Biochemist: The target is a bacterial HTH TetR-type domain-containing protein: MTHKNKTKDILIEVASQLFRIRGYDGVGLNDIIEESGIPKGSLYHYFPKGKEELAIVAINHTKEAVTSEIQKILARFEDPIKALQAHILQLSEHFGELDISGLPIGTIAAEKYSTSEPIRIACQSAFEDWQSTYVNKLLESGYSEQQSKDLSIVINAMVEGGILLSLTTKNGKPLQVIAEQIPLLLIKK

The starting binder is a nanobody, numbered sequentially along its chain: QVQLVESGGGLVQAGGSLRLSCAASGFVALISAMAWFRRAPGKEREFVAAIERIDGRTFYTDSVKGRFTISRDHAKNTVSLQMNSLRPEDTAVYYCAALRWYVGSYSKEYYWGQGTRVTVSA

Predicted structure:
């Protein structure tokens, strides 16, 4: 990665850390500048529209990386039950007193859905991409198109709820319980 | 790249105190938390204490709460562990760790120090 790309990545990662801890509205550009050590001029070079643009880039970066990781995990198993359980259990490992996962898209969506249309759209796009990974897995496993779409919404909602609960309990137990319910959810009828 | 150097280990009698120190250098802007782990002989490495870079929140495993205090010197990129009322079961190699939080990945990077030996005699 070039020096220029390294600076942009530092800004994205520092901003993501701040947004996770203090919320979007609790973070100013000066906080990001101070914490990153990157000059204001350099920040505006990469993000001319400021904090909202930086947040959208961070959300999209998270979307792409998480989508890729879900695809990798689901591909390791033919059985969709085992595949989805593995995905959810991997998520559960990120919750603990020290383990701080990436930007929780659900919390930013809840904060900004009514006050930033660009952030709402970026969060919606992330959820849709993640649901698509579940849809594709279920379709290849013999579920109908309608079952695959409906179940994927349920799985996405369960995962996001499990993340929220795991943030408040500071452990991955809620996600472990959700993983245990996957066989019941995926009963073909 | 982040390098971690621990110091302050040694031999101490039960009930005594030691202060461990860890200096971080290199690309420290990406570190989200600093922590101490320990490994007793024949056991797995276990979490002891952590301090978040932003806002300085502290976390402790139950067995050390009230006896150990983690603190940081942000300007020097150092973290310290004040260990009071030491017990023989605190005997271990203590490792400094830095957690790099990587945006958009489930992968986490831990940077580890070489460890410093703490021996608590009865």
């Amino acid at each position: 990665m070039t020096h220029k790309n390294k600076t942009k990545d530092i800004l994205i990662e520092v901003a993501s850390q701040l947004f996770r801890i203090r919320g979007y509205d609790g973070v100013g550009l000066n906080d990001i500048i101070e914490e990153s050590g990157i000059p204001k001029g350099s920040l505006y070079h990469y993000f001319p529209k400021g904090k909202e643009e930086l947040a959208i880039v961070a959300i999209n970066h998270t979307k792409e990386a998480v989508t890729s990781e879900i695809q990798k995990i689901l591909a390791r198993f033919e059985d969709p039950i085992k595949a989805l359980q593995a995905h959810i259990l991997q998520l559960s490992e990120h919750f603990g007193e020290l383990d701080i996962s990436g930007l929780p898209i659900g919390t930013i969506a809840a904060e900004k859905y009514s006050t930033s249309e660009p952030i709402r759209i970026a969060c919606q796009s992330a959820f849709e991409d993640w649901q698509s990974t579940y849809v594709n897995k279920l379709l290849e496993s013999g579920y109908s198109e309608q079952q695959s779409k409906d179940l994927s919404i349920v799985i996405n909602a369960m995962v996001e709820g499990g993340i929220l609960l795991s943030l408040t309990t500071k452990n991955g137990k809620p996600l472990q319980v959700i993983a245990e319910q996957i066989p019941l959810l995926l009963i073909k009828k | 790249q982040v390098q971690l150097v621990e110091s302050g280990g040694g031999l101490v009698q039960a009930g005594g105190s030691l202060r461990l120190s860890c200096a971080a250098s290199g690309f420290v802007a990406l570190i989200s938390a600093m922590a101490w782990f320990r490994r007793a002989p024949g056991k797995e490495r276990e979490f002891v204490a952590a301090i978040e870079r932003i806002d300085g929140r502290t976390f402790y495993t139950d067995s050390v709460k009230g006896r150990f205090t983690i603190s940081r010197d942000h300007a020097k990129n150092t973290v310290s562990l004040q260990m009071n009322s030491l017990r023989p079961e605190d005997t271990a190699v203590y490792y400094c760790a830095a957690l790099r939080w990587y945006v958009g990945s489930y992968s986490k990077e831990y940077y580890w120090g070489q460890g410093t030996r703490v021996t608590v005699s009865a």

Structural biologist: All structures and outcomes here are computed predictions, with no experimental measurement behind them.

Biochemist: The first round makes p.Ser32Lys and p.Gly104Asn in the binder. Ser32 grazes target Gln17, and Gly104 skims target Thr62, Ala65 and Val66. What happens?

Structural biologist: Predicted affinity decreases, so the starting design remains the incumbent. No reliable pose emerges; the larger side chains may lack room.

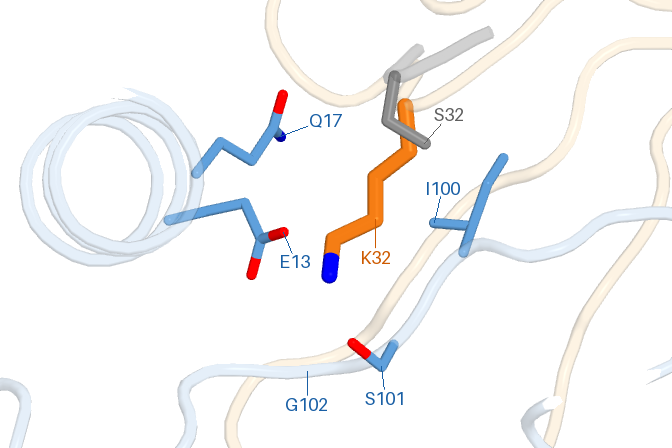
Binder p.Ser32Lys is shown with the old side chain gray, the new one orange, and target residues including Gln17 and Ile100 blue. Each close-up shows one of several predicted models, with close polar atoms joined by dashes; only those that persist from model to model count as bonds in the text.

Biochemist: What about p.Phe27Tyr with p.Arg53Asp? Phe27 rests against target Lys6 and Ile10, while Arg53 forms a salt bridge with target Glu35 and hydrogen-bonds to its backbone.

Structural biologist: The pair is predicted to be very harmful. The new contacts are uncertain, but aspartate would replace attraction to that glutamate with repulsion.

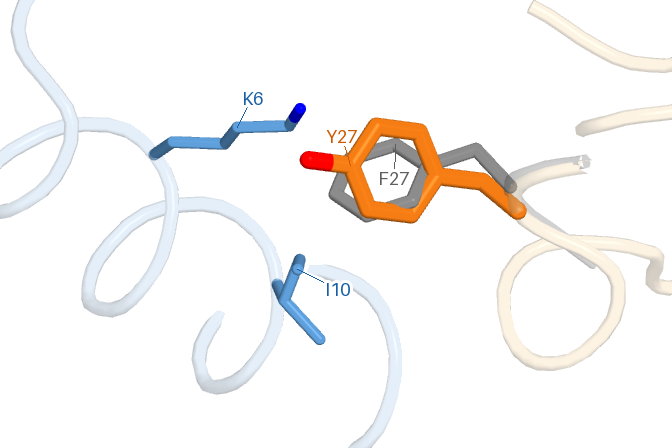
Binder p.Phe27Tyr is overlaid on the earlier pose beside target Lys6 and Ile10.

Biochemist: And p.Arg53Tyr with p.Phe59Tyr, changing that same arginine and a ring lying against target Glu97?

Structural biologist: Predicted affinity falls. The binder cannot be placed confidently, though losing the salt bridge is a plausible cost.

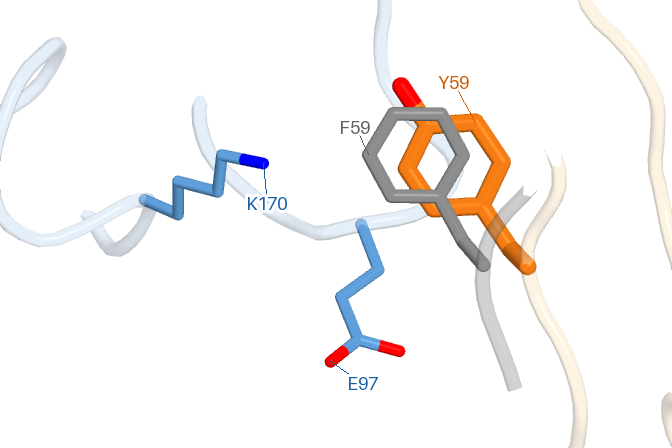
Binder p.Phe59Tyr appears with target Glu97 and Lys170.

Biochemist: Next come p.Leu30Ser, p.Ser32Leu and p.Ile54Lys. Leu30 touches target Ile10, Ser32 borders target Gln17, and Ile54 nestles among target Gln17, Leu18, Ile21 and Glu35.

Structural biologist: Predicted affinity decreases sharply, with no dependable pose. Hydrophobic packing probably suffers, especially with a charge introduced beside target Leu18 and Ile21.

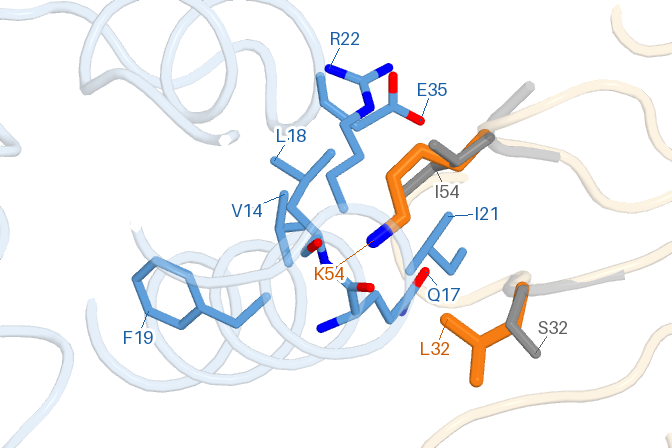
Binder p.Ile54Lys and p.Ser32Leu are overlaid on the earlier pose near target Gln17, Leu18 and Ile21.

Biochemist: How do p.Ser32His and p.Ser105Asp fare? These serines just brush target Gln17 and Ala65, respectively.

Structural biologist: They are predicted to be harmful. The pose is unresolved, but histidine may crowd its site, and aspartate may repel nearby target Glu69.

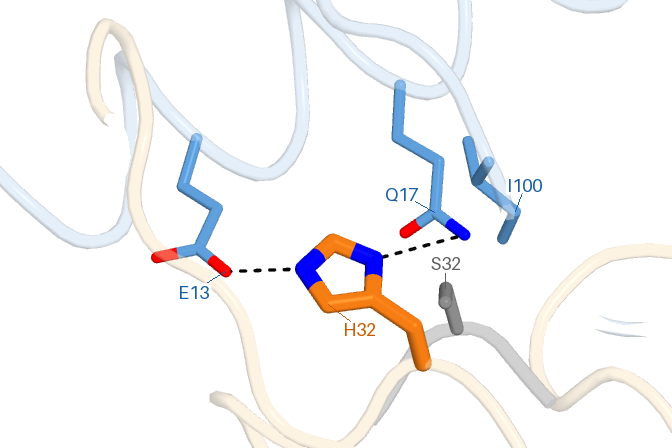
Binder p.Ser32His appears with target Glu13, Gln17 and Ile100.

Biochemist: Now take p.Arg53Tyr, p.Asp55Gln and p.Tyr106Met. Arg53 pairs with target Glu35, and Asp55 with target Arg22. Tyr106 lies against target Val66, Glu69, Gln90, Leu91 and His94, its backbone hydrogen-bonding to that histidine.

Structural biologist: The predicted loss of affinity is large, and no trustworthy pose remains. Removing CDR2 salt bridges along with a well-packed CDR3 ring probably weakens both loops' hold.

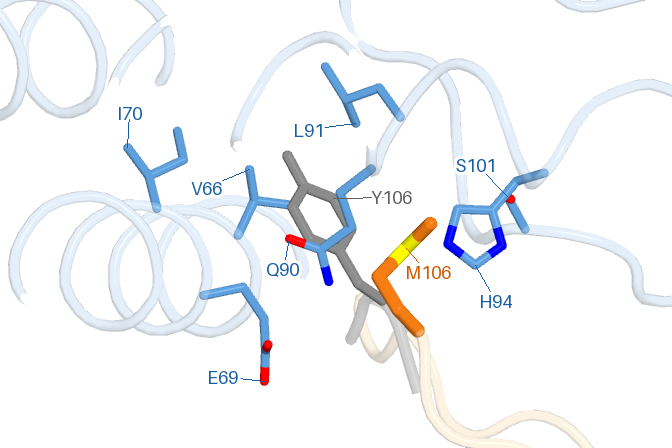
Binder p.Tyr106Met is drawn among target Val66, Leu91 and His94.

Biochemist: What of p.Arg100His with p.Ser105Asp? Binder Arg100 makes a salt bridge to target Glu13, and Ser105 borders target Ala65.

Structural biologist: This round is predicted to be harmful. Its geometry is uncertain, but a more negative loop may suit these acidic surroundings poorly.

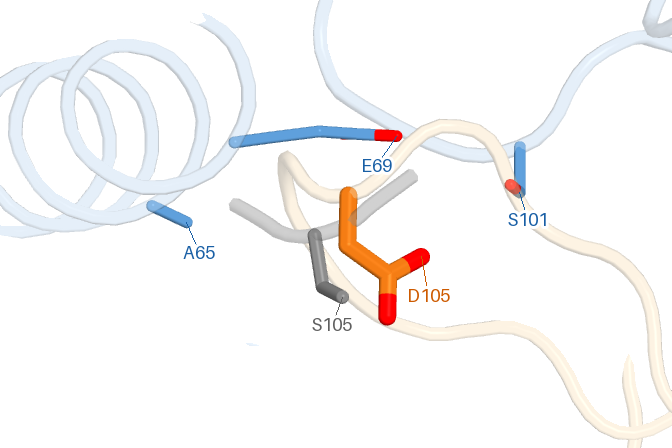
Binder p.Ser105Asp appears with target Ala65 and Glu69.

Biochemist: And p.Leu99Asp with p.Tyr110His? Binder Leu99 leans on target Leu98, which Tyr110 only grazes.

Structural biologist: Predicted affinity drops steeply, so the starting design is still the incumbent. There is no clear pose; aspartate is presumably a poor partner for leucine.

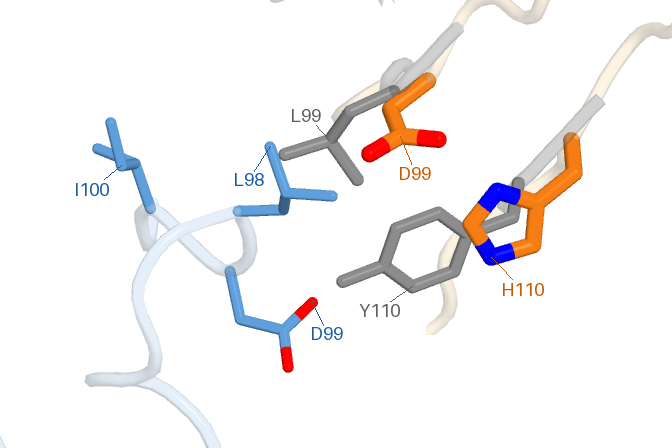
Binder p.Leu99Asp and p.Tyr110His are shown near target Leu98, Asp99 and Ile100.

Biochemist: Next are p.Tyr102Arg and p.Gly104Ser in CDR3. Tyr102 lightly touches target Glu13, and Gly104 skims the target helix around Ala65.

Structural biologist: Predicted affinity increases greatly, making this the incumbent. Arg102 still only grazes target Glu13, and Ser104 target Ala65. Elsewhere, the backbone of binder Val103 gains a hydrogen bond to target Glu13, Ala29 reaches target Ser36, and Tyr106 trades target Glu69 for Thr62. Binder Glu52 loses its packing with target Ile100, and Trp101 its hydrogen bond there. A shifted fit or added positive charge may help, but neither substitution can be credited alone.

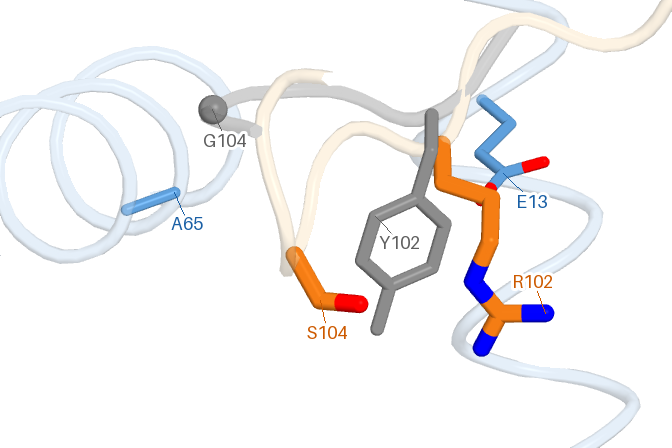
Binder p.Gly104Ser and p.Tyr102Arg appear near target Glu13 and Ala65, with the old binder overlaid on the new pose.

Biochemist: From there, what do p.Ile31Asn and p.Tyr106Val do? Ile31 brushes target Gln17; Tyr106 now covers target Thr62, Ala65 and Val66.

Structural biologist: They are predicted to be very harmful, leaving the pose undetermined. Valine is probably too short to replace the ring against that helix.

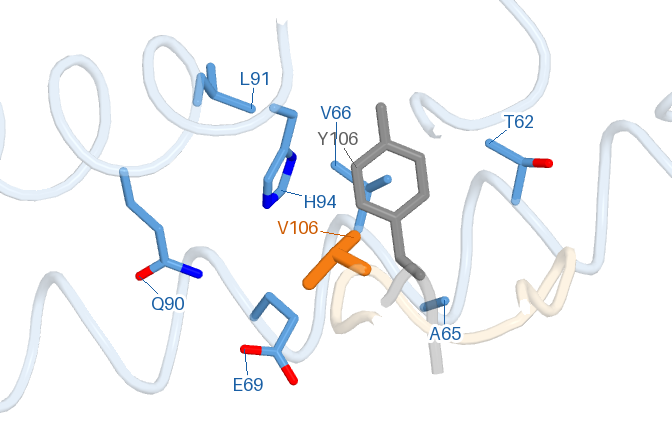
Binder p.Tyr106Val is drawn with target Thr62, Ala65 and Val66.

Biochemist: Consider p.Ile54Tyr, p.Val103Lys and p.Ser104Val. Ile54 contacts target Gln17, Leu18 and Ile21, Val103 meets target Glu13 and His61, and Ser104 skims target Ala65.

Structural biologist: A large decrease in predicted affinity follows. Without a reliable pose, I can only suggest that the bigger side chains overfill their sites.

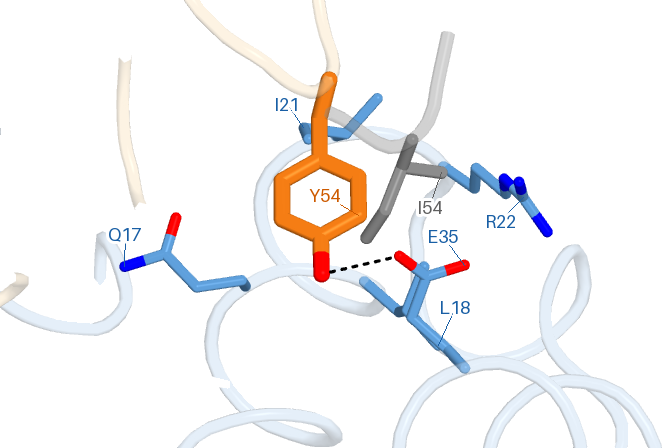
Binder p.Ile54Tyr appears with target Gln17, Leu18 and Ile21.

Biochemist: What if those CDR3 positions take p.Val103Phe and p.Ser104Gly, alongside p.Lys108Leu, where lysine rests on target Ile100?

Structural biologist: Predicted affinity decreases. Phe103 spreads over target Ile12, Glu13, Ser16, Ala58, His61 and Thr62, but its backbone lacks the hydrogen bond to Glu13. Gly104 makes only slight contact, and Leu108 keeps target Ile100. The lost bond or reduced positive charge may outweigh the broader packing.

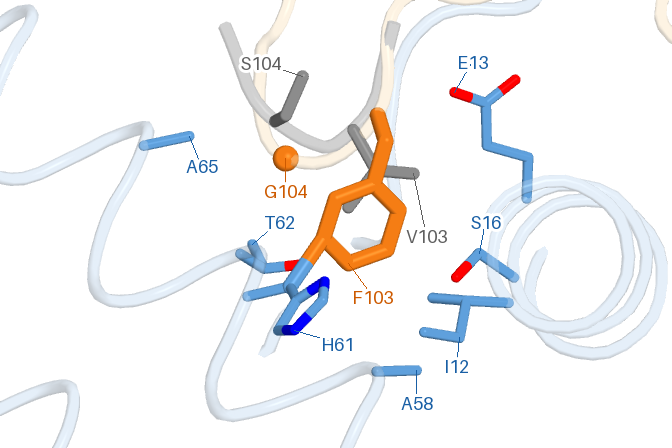
Binder p.Val103Phe and p.Ser104Gly are shown with target Glu13, His61 and Ala65.

Biochemist: How about p.Trp101Phe, p.Ser105Thr and p.Ser107Arg? Binder Trp101 sits against target His94, Ile100, Ser101 and Gly102. Ser105 grazes target Ala65 and Glu69, and binder Ser107 has no consistent partner.

Structural biologist: The set is predicted to be helpful and is carried forward. Phe101 and Thr105 keep their predecessors' contacts, while Arg107 forms a salt bridge with target Glu69. Binder Tyr106 and Lys108 also reach target His94. The new charge pair is a likely contributor, though it is not tested separately.

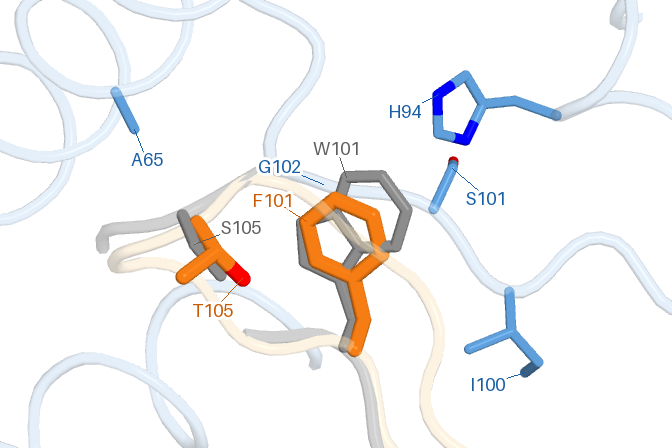
Binder p.Trp101Phe and p.Ser105Thr appear with target Ala65, His94 and Ile100.

Biochemist: Then p.Ala29Leu with p.Val103Ile? Ala29 touches target Ser36; Val103 has its backbone bond to target Glu13 and also meets target His61.

Structural biologist: These are predicted to be harmful. Leu29 keeps the same partner, and Ile103 adds target Ile12 and Ser16 but loses the hydrogen bond, as phenylalanine does. Binder Arg107 also ends up near the like-charged target Lys72. Extra bulk may displace the loop.

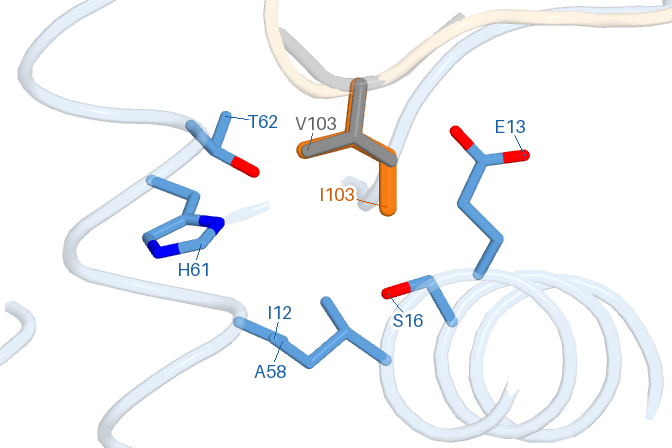
Binder p.Val103Ile is drawn among target Ile12, Glu13, Ser16 and His61.

Biochemist: Next are p.Ser32Leu, p.Ala50Leu and p.Arg57Gln. Ser32 now hydrogen-bonds to target Gln17 and touches target Ile100, Ala50 meets target Leu98, and Arg57 lies near target Lys170.

Structural biologist: Predicted affinity decreases markedly, and the binder's placement is uncertain. Crowding by the leucines may overwhelm any relief from removing the like-charge pairing.

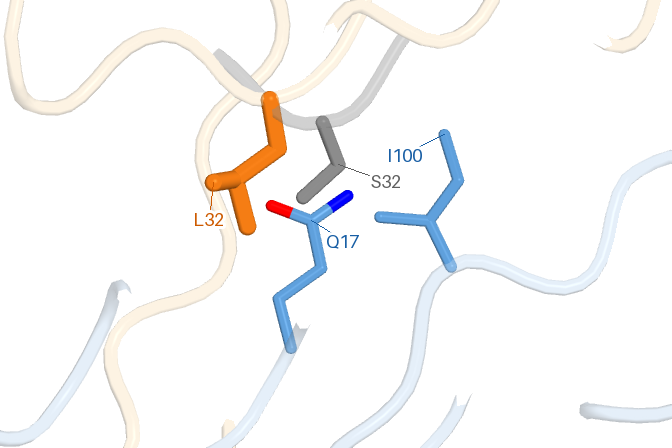
Binder p.Ser32Leu appears with target Gln17 and Ile100.

Biochemist: And p.Ser32Val at that same site, with p.Phe59Asn and p.Tyr106Leu? Phe59 covers target Glu97 and Leu98; Tyr106 contacts target Thr62, Val66 and His94.

Structural biologist: The combination is predicted to be harmful. Val32 keeps its neighbours without the hydrogen bond, Asn59 bonds to the backbone of target Glu97, and Leu106 meets target Ala65, Val66 and Glu69. These contacts probably fail to replace the aromatic packing.

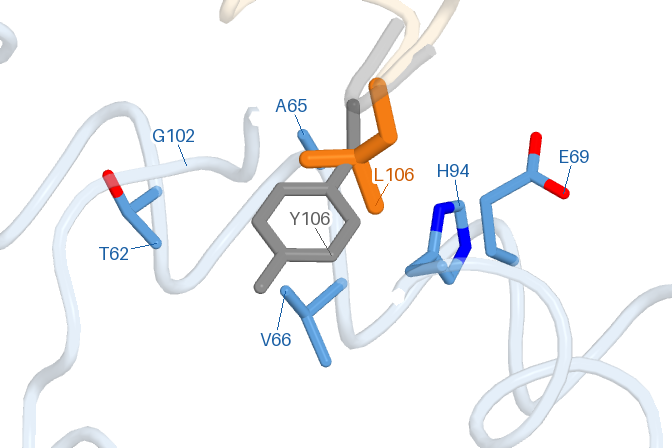
Binder p.Tyr106Leu is shown with target Ala65, Val66 and Glu69.

Biochemist: What about p.Phe27Asp and p.Asp55Glu? Binder Phe27 has no stable contact in the incumbent, and Asp55 pairs with target Arg22.

Structural biologist: Predicted affinity increases, and both substitutions join the incumbent. Asp27 forms a salt bridge with target Lys6, while Glu55 keeps its bridge and reaches target Ile21. Binder framework Lys76 also pairs with target Glu35, although Ser32 loses its bond to target Gln17 and Leu99 leaves target Leu98. Better charge matching plausibly explains the gain.

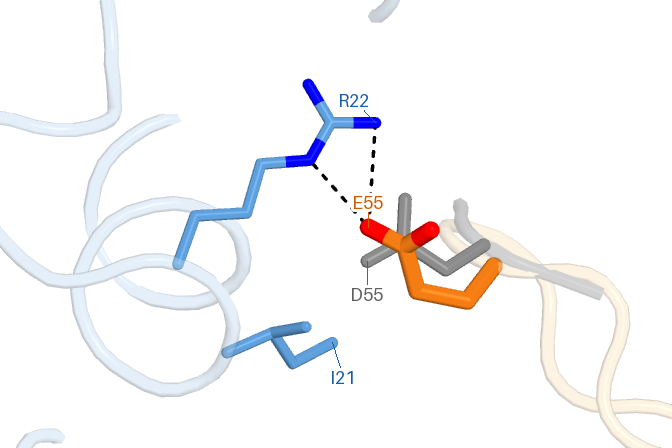
Binder p.Asp55Glu appears with target Ile21 and Arg22.

Biochemist: How do p.Arg53His, p.Ile54Ala and p.Phe59Ser fare? Arg53 holds target Glu35, Ile54 lies against target Leu18, Ile21 and Glu35, and Phe59 covers target Glu97 and Leu98.

Structural biologist: Predicted affinity goes down. His53 has no lasting partner, Ala54 swaps packing for a hydrogen bond from its backbone to target Arg22, and Ser59 scarcely reaches the old neighbours. The smaller side chains probably surrender too much of CDR2's hold.

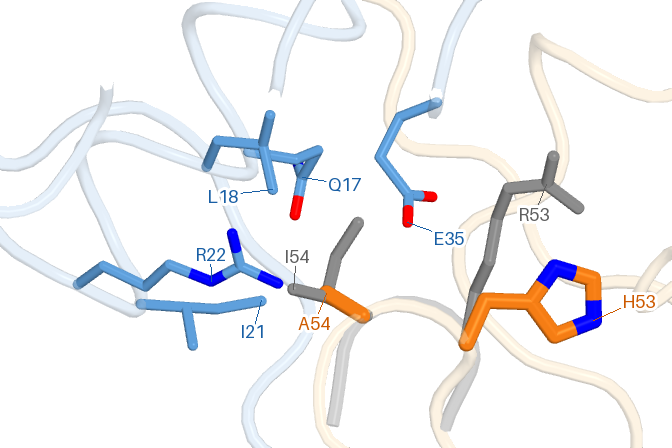
Binder p.Ile54Ala and p.Arg53His are drawn with target Leu18, Ile21, Arg22 and Glu35.

Biochemist: Which design comes out best overall?

Structural biologist: The incumbent carrying p.Phe27Asp, p.Asp55Glu, p.Trp101Phe, p.Tyr102Arg, p.Gly104Ser, p.Ser105Thr and p.Ser107Arg. Its interface is confidently modelled, and its predicted affinity is far above the start's. Its sequence is: QVQLVESGGGLVQAGGSLRLSCAASGDVALISAMAWFRRAPGKEREFVAAIERIEGRTFYTDSVKGRFTISRDHAKNTVSLQMNSLRPEDTAVYYCAALRFRVSTYRKEYYWGQGTRVTVSA

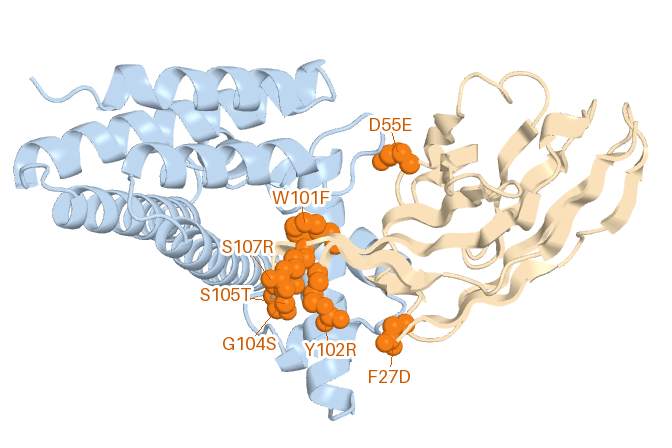
The final complex shows the target in pale blue and the binder in pale orange, with side chains that differ from the start as orange spheres.

Biochemist: So what does this target want from a binder?

Structural biologist: Substitutions come in groups here, so individual preferences are inferences. The predictions favor matched charges: acidic binder residues at 27 and 55 for target Lys6 and Arg22, and arginines at 53, 100 and 107 for target Glu35, Glu13 and Glu69.

They also favor hydrophobic packing, with binder Ile54 against target Leu18 and Ile21, binder Phe59, Leu99 and an aromatic ring at 101 along the target loop from Glu97 to Gly102, and binder Tyr106 on the target helix around Val66. Compact side chains seem preferable at binder Ser32 and Ser104, and at Val103, whose backbone bonds to target Glu13.

In the binder, the predictions argue against enlarging 32 or 103, putting charge at 54 or 99, placing aspartate at 105, giving up the rings at 59 or 106, and breaking the salt bridges.